# Side-chain requirements of a minibinder against a bacterial DMP19 domain protein

A surface that mixes amides, carboxylates and aromatic rings poses a difficult chemical problem: a binder must cover the nonpolar groups while compensating the polar ones for the water it displaces. The target examined here, a bacterial DNA mimic protein DMP19 C-terminal domain-containing protein, presented such a site across several helices and loops.

Target sequence: MNKNSALIDLSESERTKFGKEDFSAQSFPQKVFSAIWAAESEINNGGFAQYFQNTSCETAPFVFEAFEAIDAPRTADICRRAVAGAFPGGLPSTPEAISSAAADFTDDITEQLEALDSEFFQYPHNLTDLLFIFVSKHPEEFGPLPEVDDA

The 64-residue binder comprised an N-terminal loop and two helices.

Starting sequence: RYVLRPMEGVDLLPEERRFYAERDRWYAEAFARGESPEEAFRRYSGLIIEHRQEVHEAAAERRR

Backbone model:
């Protein structure tokens, strides 16, 4: 089993809270996993604009800290710049307000976010490796992981 | 309400265009089965992440 398959199995299991529990109620390690899984899933699926418009936007106030926590500072900075560009007056305080603002993004904001999508897609860090290391350090939250090939 | 954005305004590499064609097909099949957009996203979140490495590794090879 490779690390990516192990993380996918973990995301679908009861050992993670992504899609299963309110984000605000999750422990710090669970928030880190959920925010990264939500961001990667949504950004690859439809860009930062989609991420901010859908319910995954509940993770947006934390996504910088999540990527920092797995030692992915370049990806964390991309996310920070996406938030700052999309919400120059600051990130709205509720997921509903974030989503409503995102539904009304101007063409200028959309164009900025598309450039940041392209930066995210260059994957300046091996996020699979970094997330696997992070979850391995928290067996109390995620349990023991299966042995993986070092490929 | 879940939004699935068209990725038309970006200069996509061929690998990225193939990914979005696959994505559109996955969602069309889910909706034909009567799944909600949220159900479809949850079902496909792992598949999205699984395919991202293939797409982005191919794009990285092109940049090399």

All structures and changes in binding were computed predictions, and none was checked by experiment. Each variant was compared with its parent, the best design at that point.

## Helix 2 and the supporting helix 1

Mutation of Glu57 to Ile, in helix 2, was predicted to improve binding greatly. The glutamate had made no stable contact, whereas isoleucine lay against target Tyr123, suggesting that this ring favored a nonpolar neighbor. Binder residues Val10, Asp11 and Leu12 also engaged target Asp117, Ser118 and Phe121, although binder Tyr2 lost hydrogen bonds to target Asn45 and Gln50. This variant became the parent.

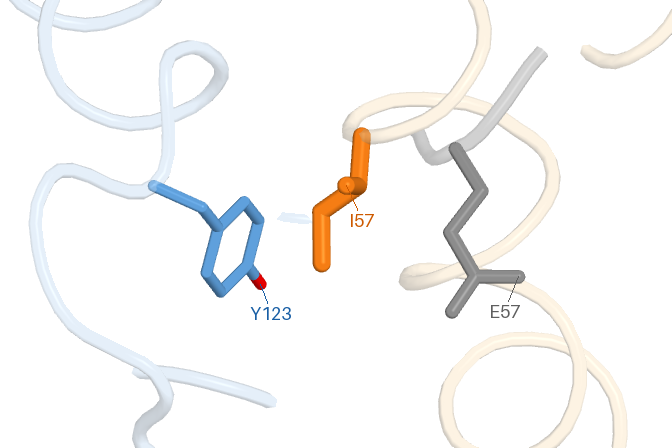
Glu57 to Ile beside target Tyr123, with the old side chain in gray, the new one in orange and the target in blue. Throughout, dashed lines are the polar contacts of just the one model drawn; the text follows the consensus of the predictions, so the two can differ.

Combining Arg23 to Tyr in helix 1 with Arg52 to Ser and His56 to Tyr in helix 2 gave a predicted loss, and the parent was retained. Hydrogen bonds disappeared between position 23 and the target Asn45 backbone, and between position 56 and target Asn44. Ser52 offered target Glu40 a hydrogen bond in place of a salt bridge. The separate costs could not be resolved.

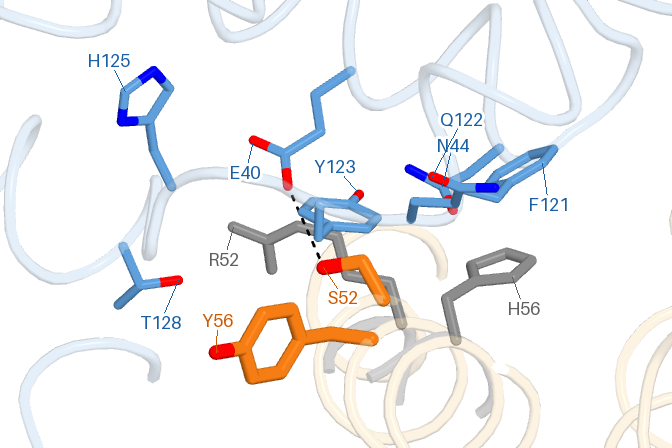
Arg52 to Ser and His56 to Tyr, with target Glu40, Asn44, Phe121 and Tyr123.

Arg23 to Asn alone was predicted to be strongly deleterious and was rejected. The hydrogen bond to the target Asn45 backbone vanished, as did several contacts of binder residues 10 to 12. Asparagine was probably too short to span the distance that arginine had covered.

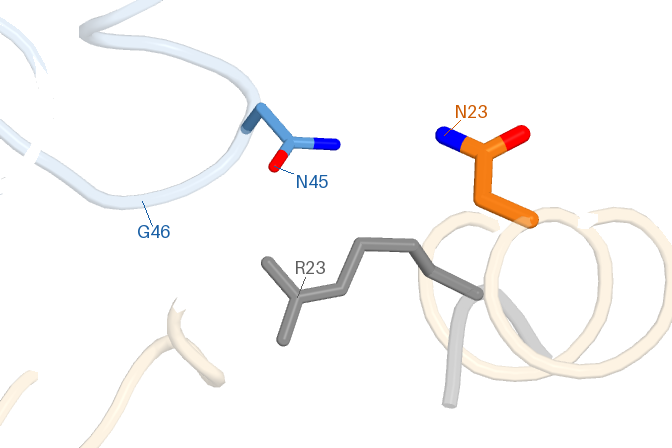
Arg23 to Asn, with target Asn45 and Gly46.

A large predicted loss ruled out the combination of Leu12 to Gly, Phe41 to Leu and Ile48 to Thr. In the loop, Gly12 no longer reached target Phe121. In helix 2, Leu41 kept target Glu42 but relinquished Ser41 and Asn45, while Thr48 retained the neighbors of the isoleucine. All three mutations removed nonpolar surface, a plausible shared cause.

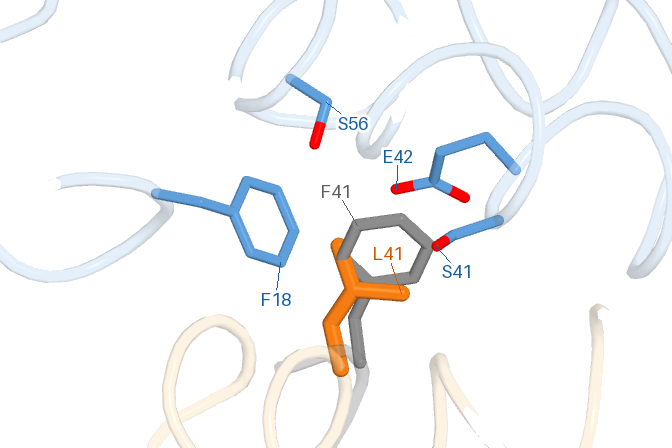
Phe41 to Leu near target Phe18, Ser41 and Glu42, with the old binder superimposed on the new pose.

## The N-terminal loop and helix 1

Gly9 to Asn, in the loop, was predicted to impair binding and was not kept. Asparagine formed a hydrogen bond to target Glu114, which glycine had only grazed, but binder Val10 and Asp11 lost their contacts with target Glu114, Asp117 and Ser118. The loop may have depended on the conformational freedom of glycine.

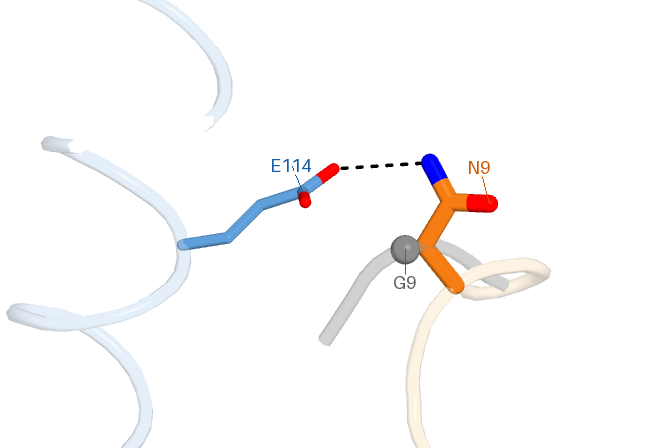
Gly9 to Asn beside target Glu114.

Mutation of Arg23 to Ser produced a predicted loss, leaving the parent in place. Serine scarcely reached target Asn45 and made no hydrogen bond to its backbone. New packing by binder Met7, Tyr20 and Ile48 apparently did not compensate.

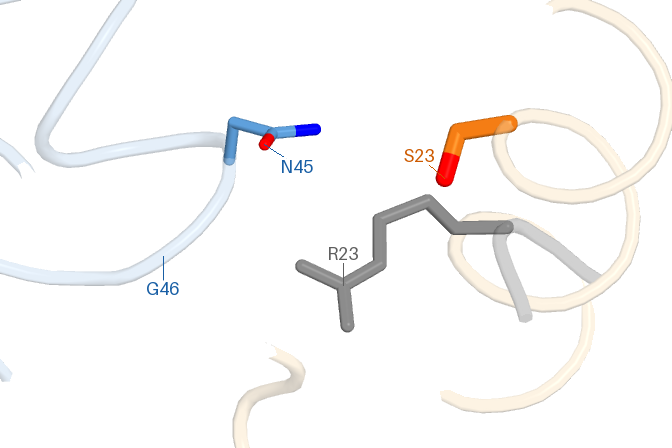
Arg23 to Ser, with target Asn45 and Gly46.

In helix 1, Glu16 to Leu was predicted to be deleterious and was discarded. A marginal contact with target Phe121 disappeared, and binder Ile57 and Ala60 parted from target Tyr123 and Gln122, respectively. Leucine found no partner, so the cost may have arisen indirectly, through the seating of helix 2.

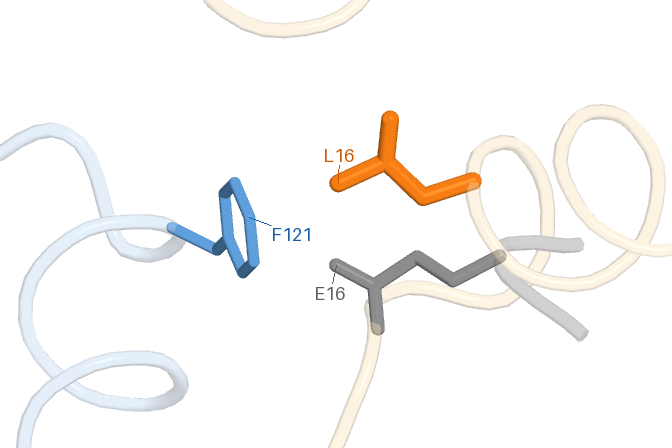
Glu16 to Leu near target Phe121.

The loop variant carrying Tyr2 to Arg, Arg5 to Thr and Gly9 to Tyr was predicted to impair binding severely and was set aside. Arg2 formed a salt bridge with target Glu42, and Tyr9 rested against target Glu114. Thr5 preserved a backbone hydrogen bond to target Gln50, but its packing moved from target Ala49 and Gln50 to Gly46. Shortening residue 5 or restricting the loop could have outweighed the new charge pair.

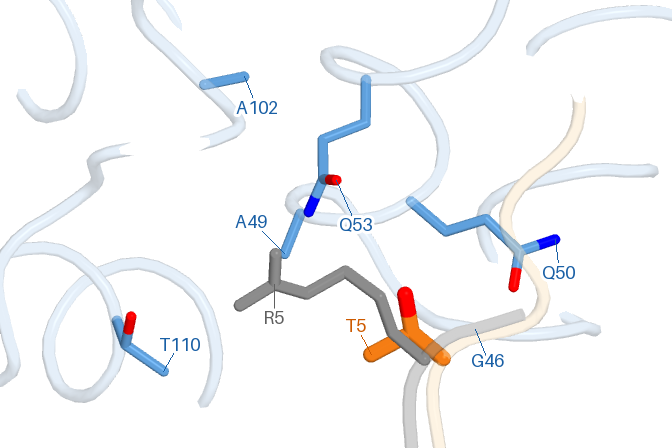
Arg5 to Thr, with target Gly46, Ala49, Gln50 and Gln53.

Together, Val3 to Gln, Leu4 to Gln and Arg23 to Tyr gave a predicted loss and were not carried forward. Gln4 gained hydrogen bonds to target Asn45, but Gln3 gave up the packing of valine against target Gln53. Tyr23 touched target Asn45 without bonding to its backbone, which was consistent with the earlier Arg23 variants but did not isolate the cause.

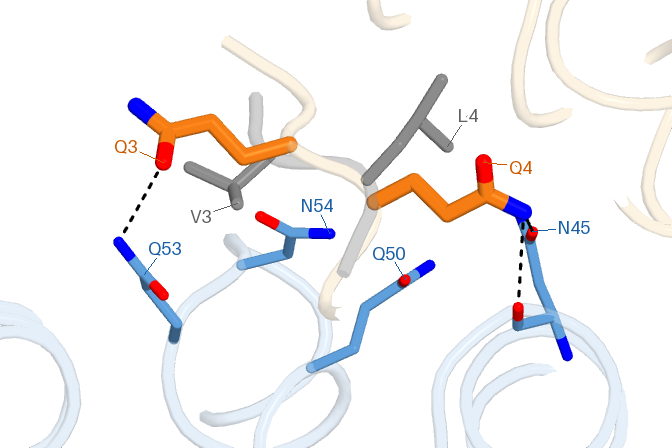
Val3 to Gln and Leu4 to Gln, with target Asn45, Gln50, Gln53 and Asn54.

## The middle of helix 2 and the loop before helix 1

The combination of Gly9 to Asn, Ile49 to Lys and Arg63 to Ser was predicted to be strongly deleterious, and the parent stood. Ile49 had nestled among target Ile8, Trp37, Glu40 and Ser41; lysine kept only Trp37 and Glu40, and the binder shifted on the target. Neither Asn9 nor Ser63 held a persistent contact. A charge was probably ill suited to this partly nonpolar patch, although Gly9 to Asn had been unfavorable on its own.

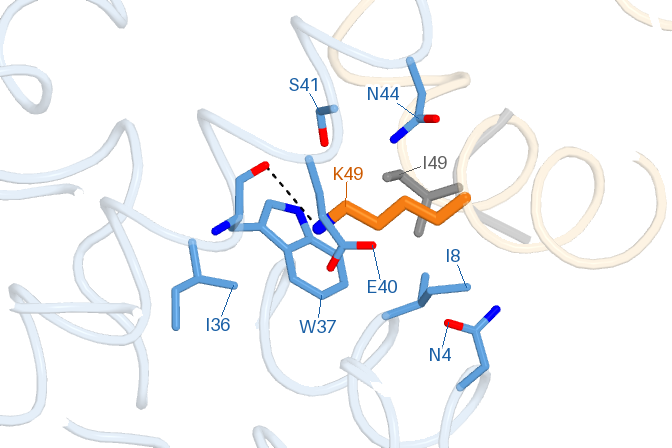
Ile49 to Lys, with target Ile8, Trp37, Glu40 and Ser41.

Ile48 to Tyr was predicted to impair binding and was dropped. Both side chains lay against target Asn44 and Asn45, so the contacts did not explain the difference.

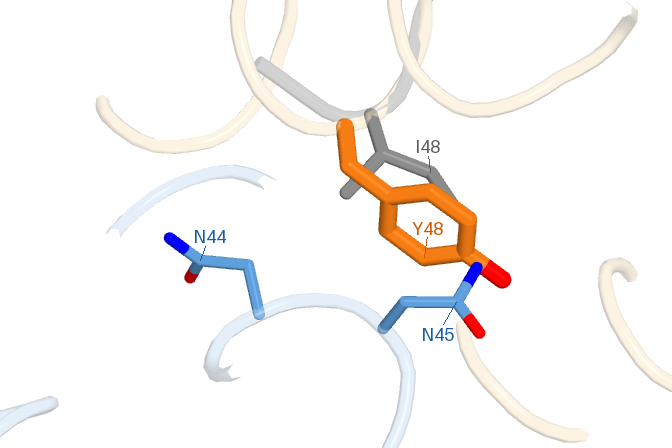
Ile48 to Tyr beside target Asn44 and Asn45.

Val10 to Pro, Arg17 to Lys and Arg52 to Gly jointly yielded a large predicted gain, establishing a new parent. Gly52 surrendered the salt bridge to target Glu40 and hydrogen bonds to target Asn4, Tyr123 and Thr128. Binder residues 10 to 12 disengaged, and position 17 in helix 1 had no lasting contact before or after. As the binder repositioned, its Arg5 gained a salt bridge to target Glu114 and a hydrogen bond to the target Gly46 backbone, while its Phe41 met target Phe18. Removing a bulky side chain or stiffening the loop may have permitted a better overall fit, but no single mutation could be credited.

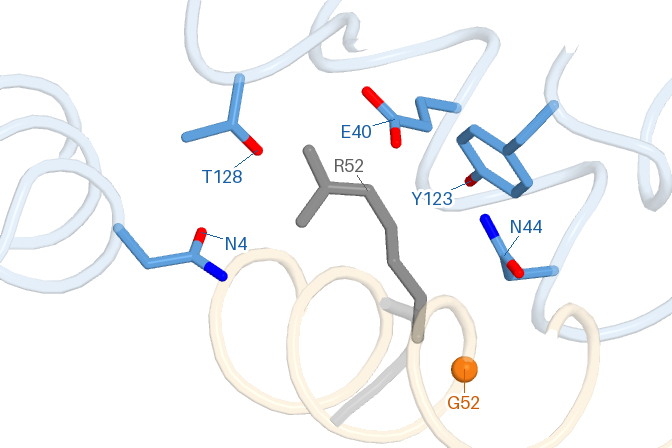
Arg52 to Gly, with target Asn4, Glu40, Asn44, Tyr123 and Thr128.

On this parent, Leu12 to Phe was predicted to be neutral and was not adopted. Neither residue maintained contact with the target, so the larger ring presumably had nothing to cover.

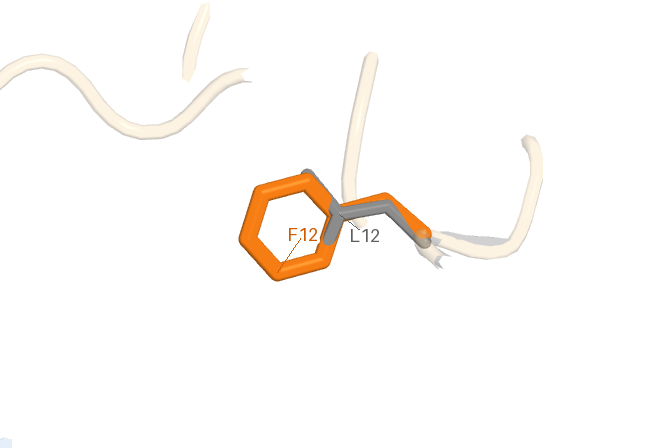
Leu12 to Phe, with no target residue near enough to be shown.

Ser45 to Gln, in helix 2, left predicted binding essentially unchanged, and serine was retained. Both residues touched target Phe18. Glutamine exchanged a hydrogen bond to target Trp37 for one to target Ser41 and leaned against both residues, apparently an even trade.

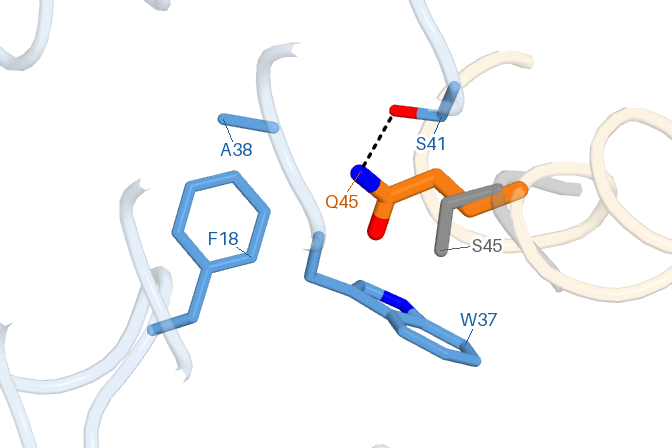
Ser45 to Gln, with target Phe18, Trp37, Ala38 and Ser41.

## The polar surface from target Asn45 to Thr55

Tyr2 to Asn was predicted to be beneficial, and the variant became the parent. Tyrosine had formed hydrogen bonds to target Glu42 and Gln50. Asparagine stayed against target Asn54 and instead bonded to both the backbone and side chain of target Thr55, suggesting that a compact amide matched this loop better. Elsewhere, the binder Ser45 backbone gained a hydrogen bond to target Ser41, while the salt bridge from binder Arg5 to target Glu114 was lost.

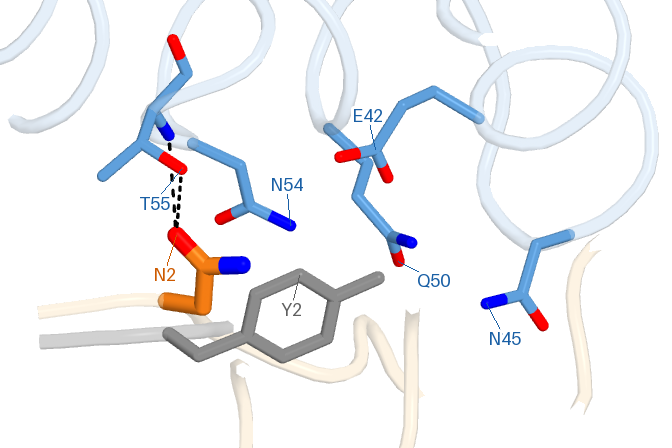
Tyr2 to Asn, with target Glu42, Gln50, Asn54 and Thr55.

Mutation of Arg23 to Gln brought a large predicted loss and was rejected. Glutamine still made a hydrogen bond to target Asn45, but to its side chain rather than its backbone. Binder Met7 now bonded to that backbone, while binder Arg5 lost its hydrogen bond to target Gly46 and its packing against target Ala49 and Gln50. The long reach of Arg23 may therefore have helped to position the loop as well.

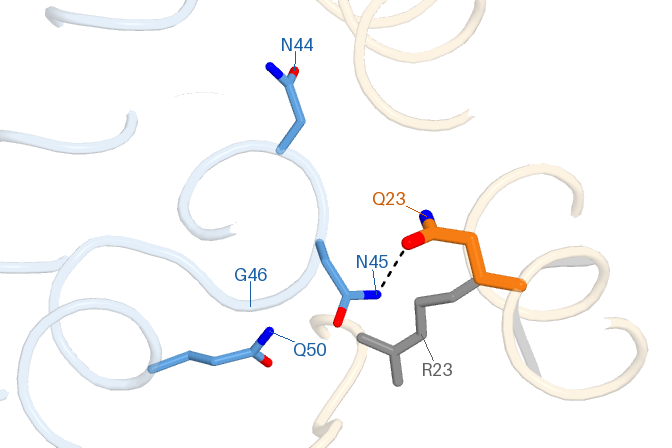
Arg23 to Gln, with target Asn44, Asn45, Gly46 and Gln50.

## The interface as a whole

The best design carried Tyr2 to Asn, Val10 to Pro, Arg17 to Lys, Arg52 to Gly and Glu57 to Ile. It showed a large predicted gain over the start, and its interface was modelled with confidence.

Final sequence: RNVLRPMEGPDLLPEEKRFYAERDRWYAEAFARGESPEEAFRRYSGLIIEHGQEVHIAAAERRR

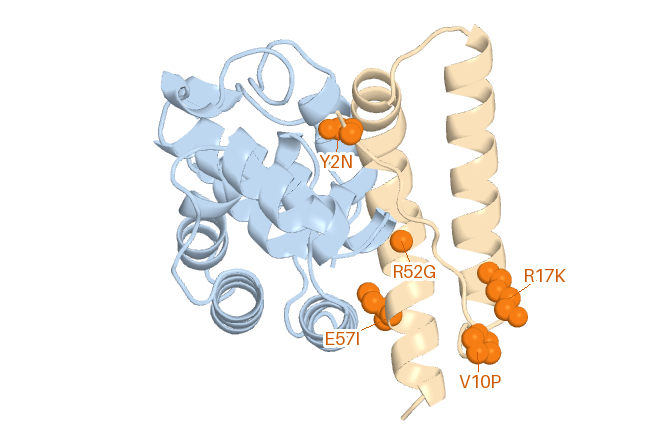
The final complex, with the target in pale blue, the binder in pale orange and side chains that differ from the start as orange spheres.

The predictions most clearly favored a nonpolar isoleucine at binder position 57 against target Tyr123, an arginine at 23 reaching the target Asn45 backbone, and a short amide at 2 beside target Thr55. Isoleucine was also preferred to tyrosine at 48. Evidence from combined mutations, necessarily weaker, supported keeping binder Val3 and Arg5 along target Ala49 to Asn54, an aromatic ring at 41 near target Phe18, and an aliphatic residue at 49 against target Trp37. Binder His56, bonded to target Asn44, had similar support, and binder Pro10, Lys17 and Gly52 were favored only as a set.

Binder positions 12 and 45 tolerated the single substitutions tried. The predictions disfavored every tested replacement of binder Arg23 or Gly9, as well as leucine at 16, and cast doubt on lysine at 49. More generally, they argued against adding a hydrogen bond or salt bridge at the expense of the surrounding fit.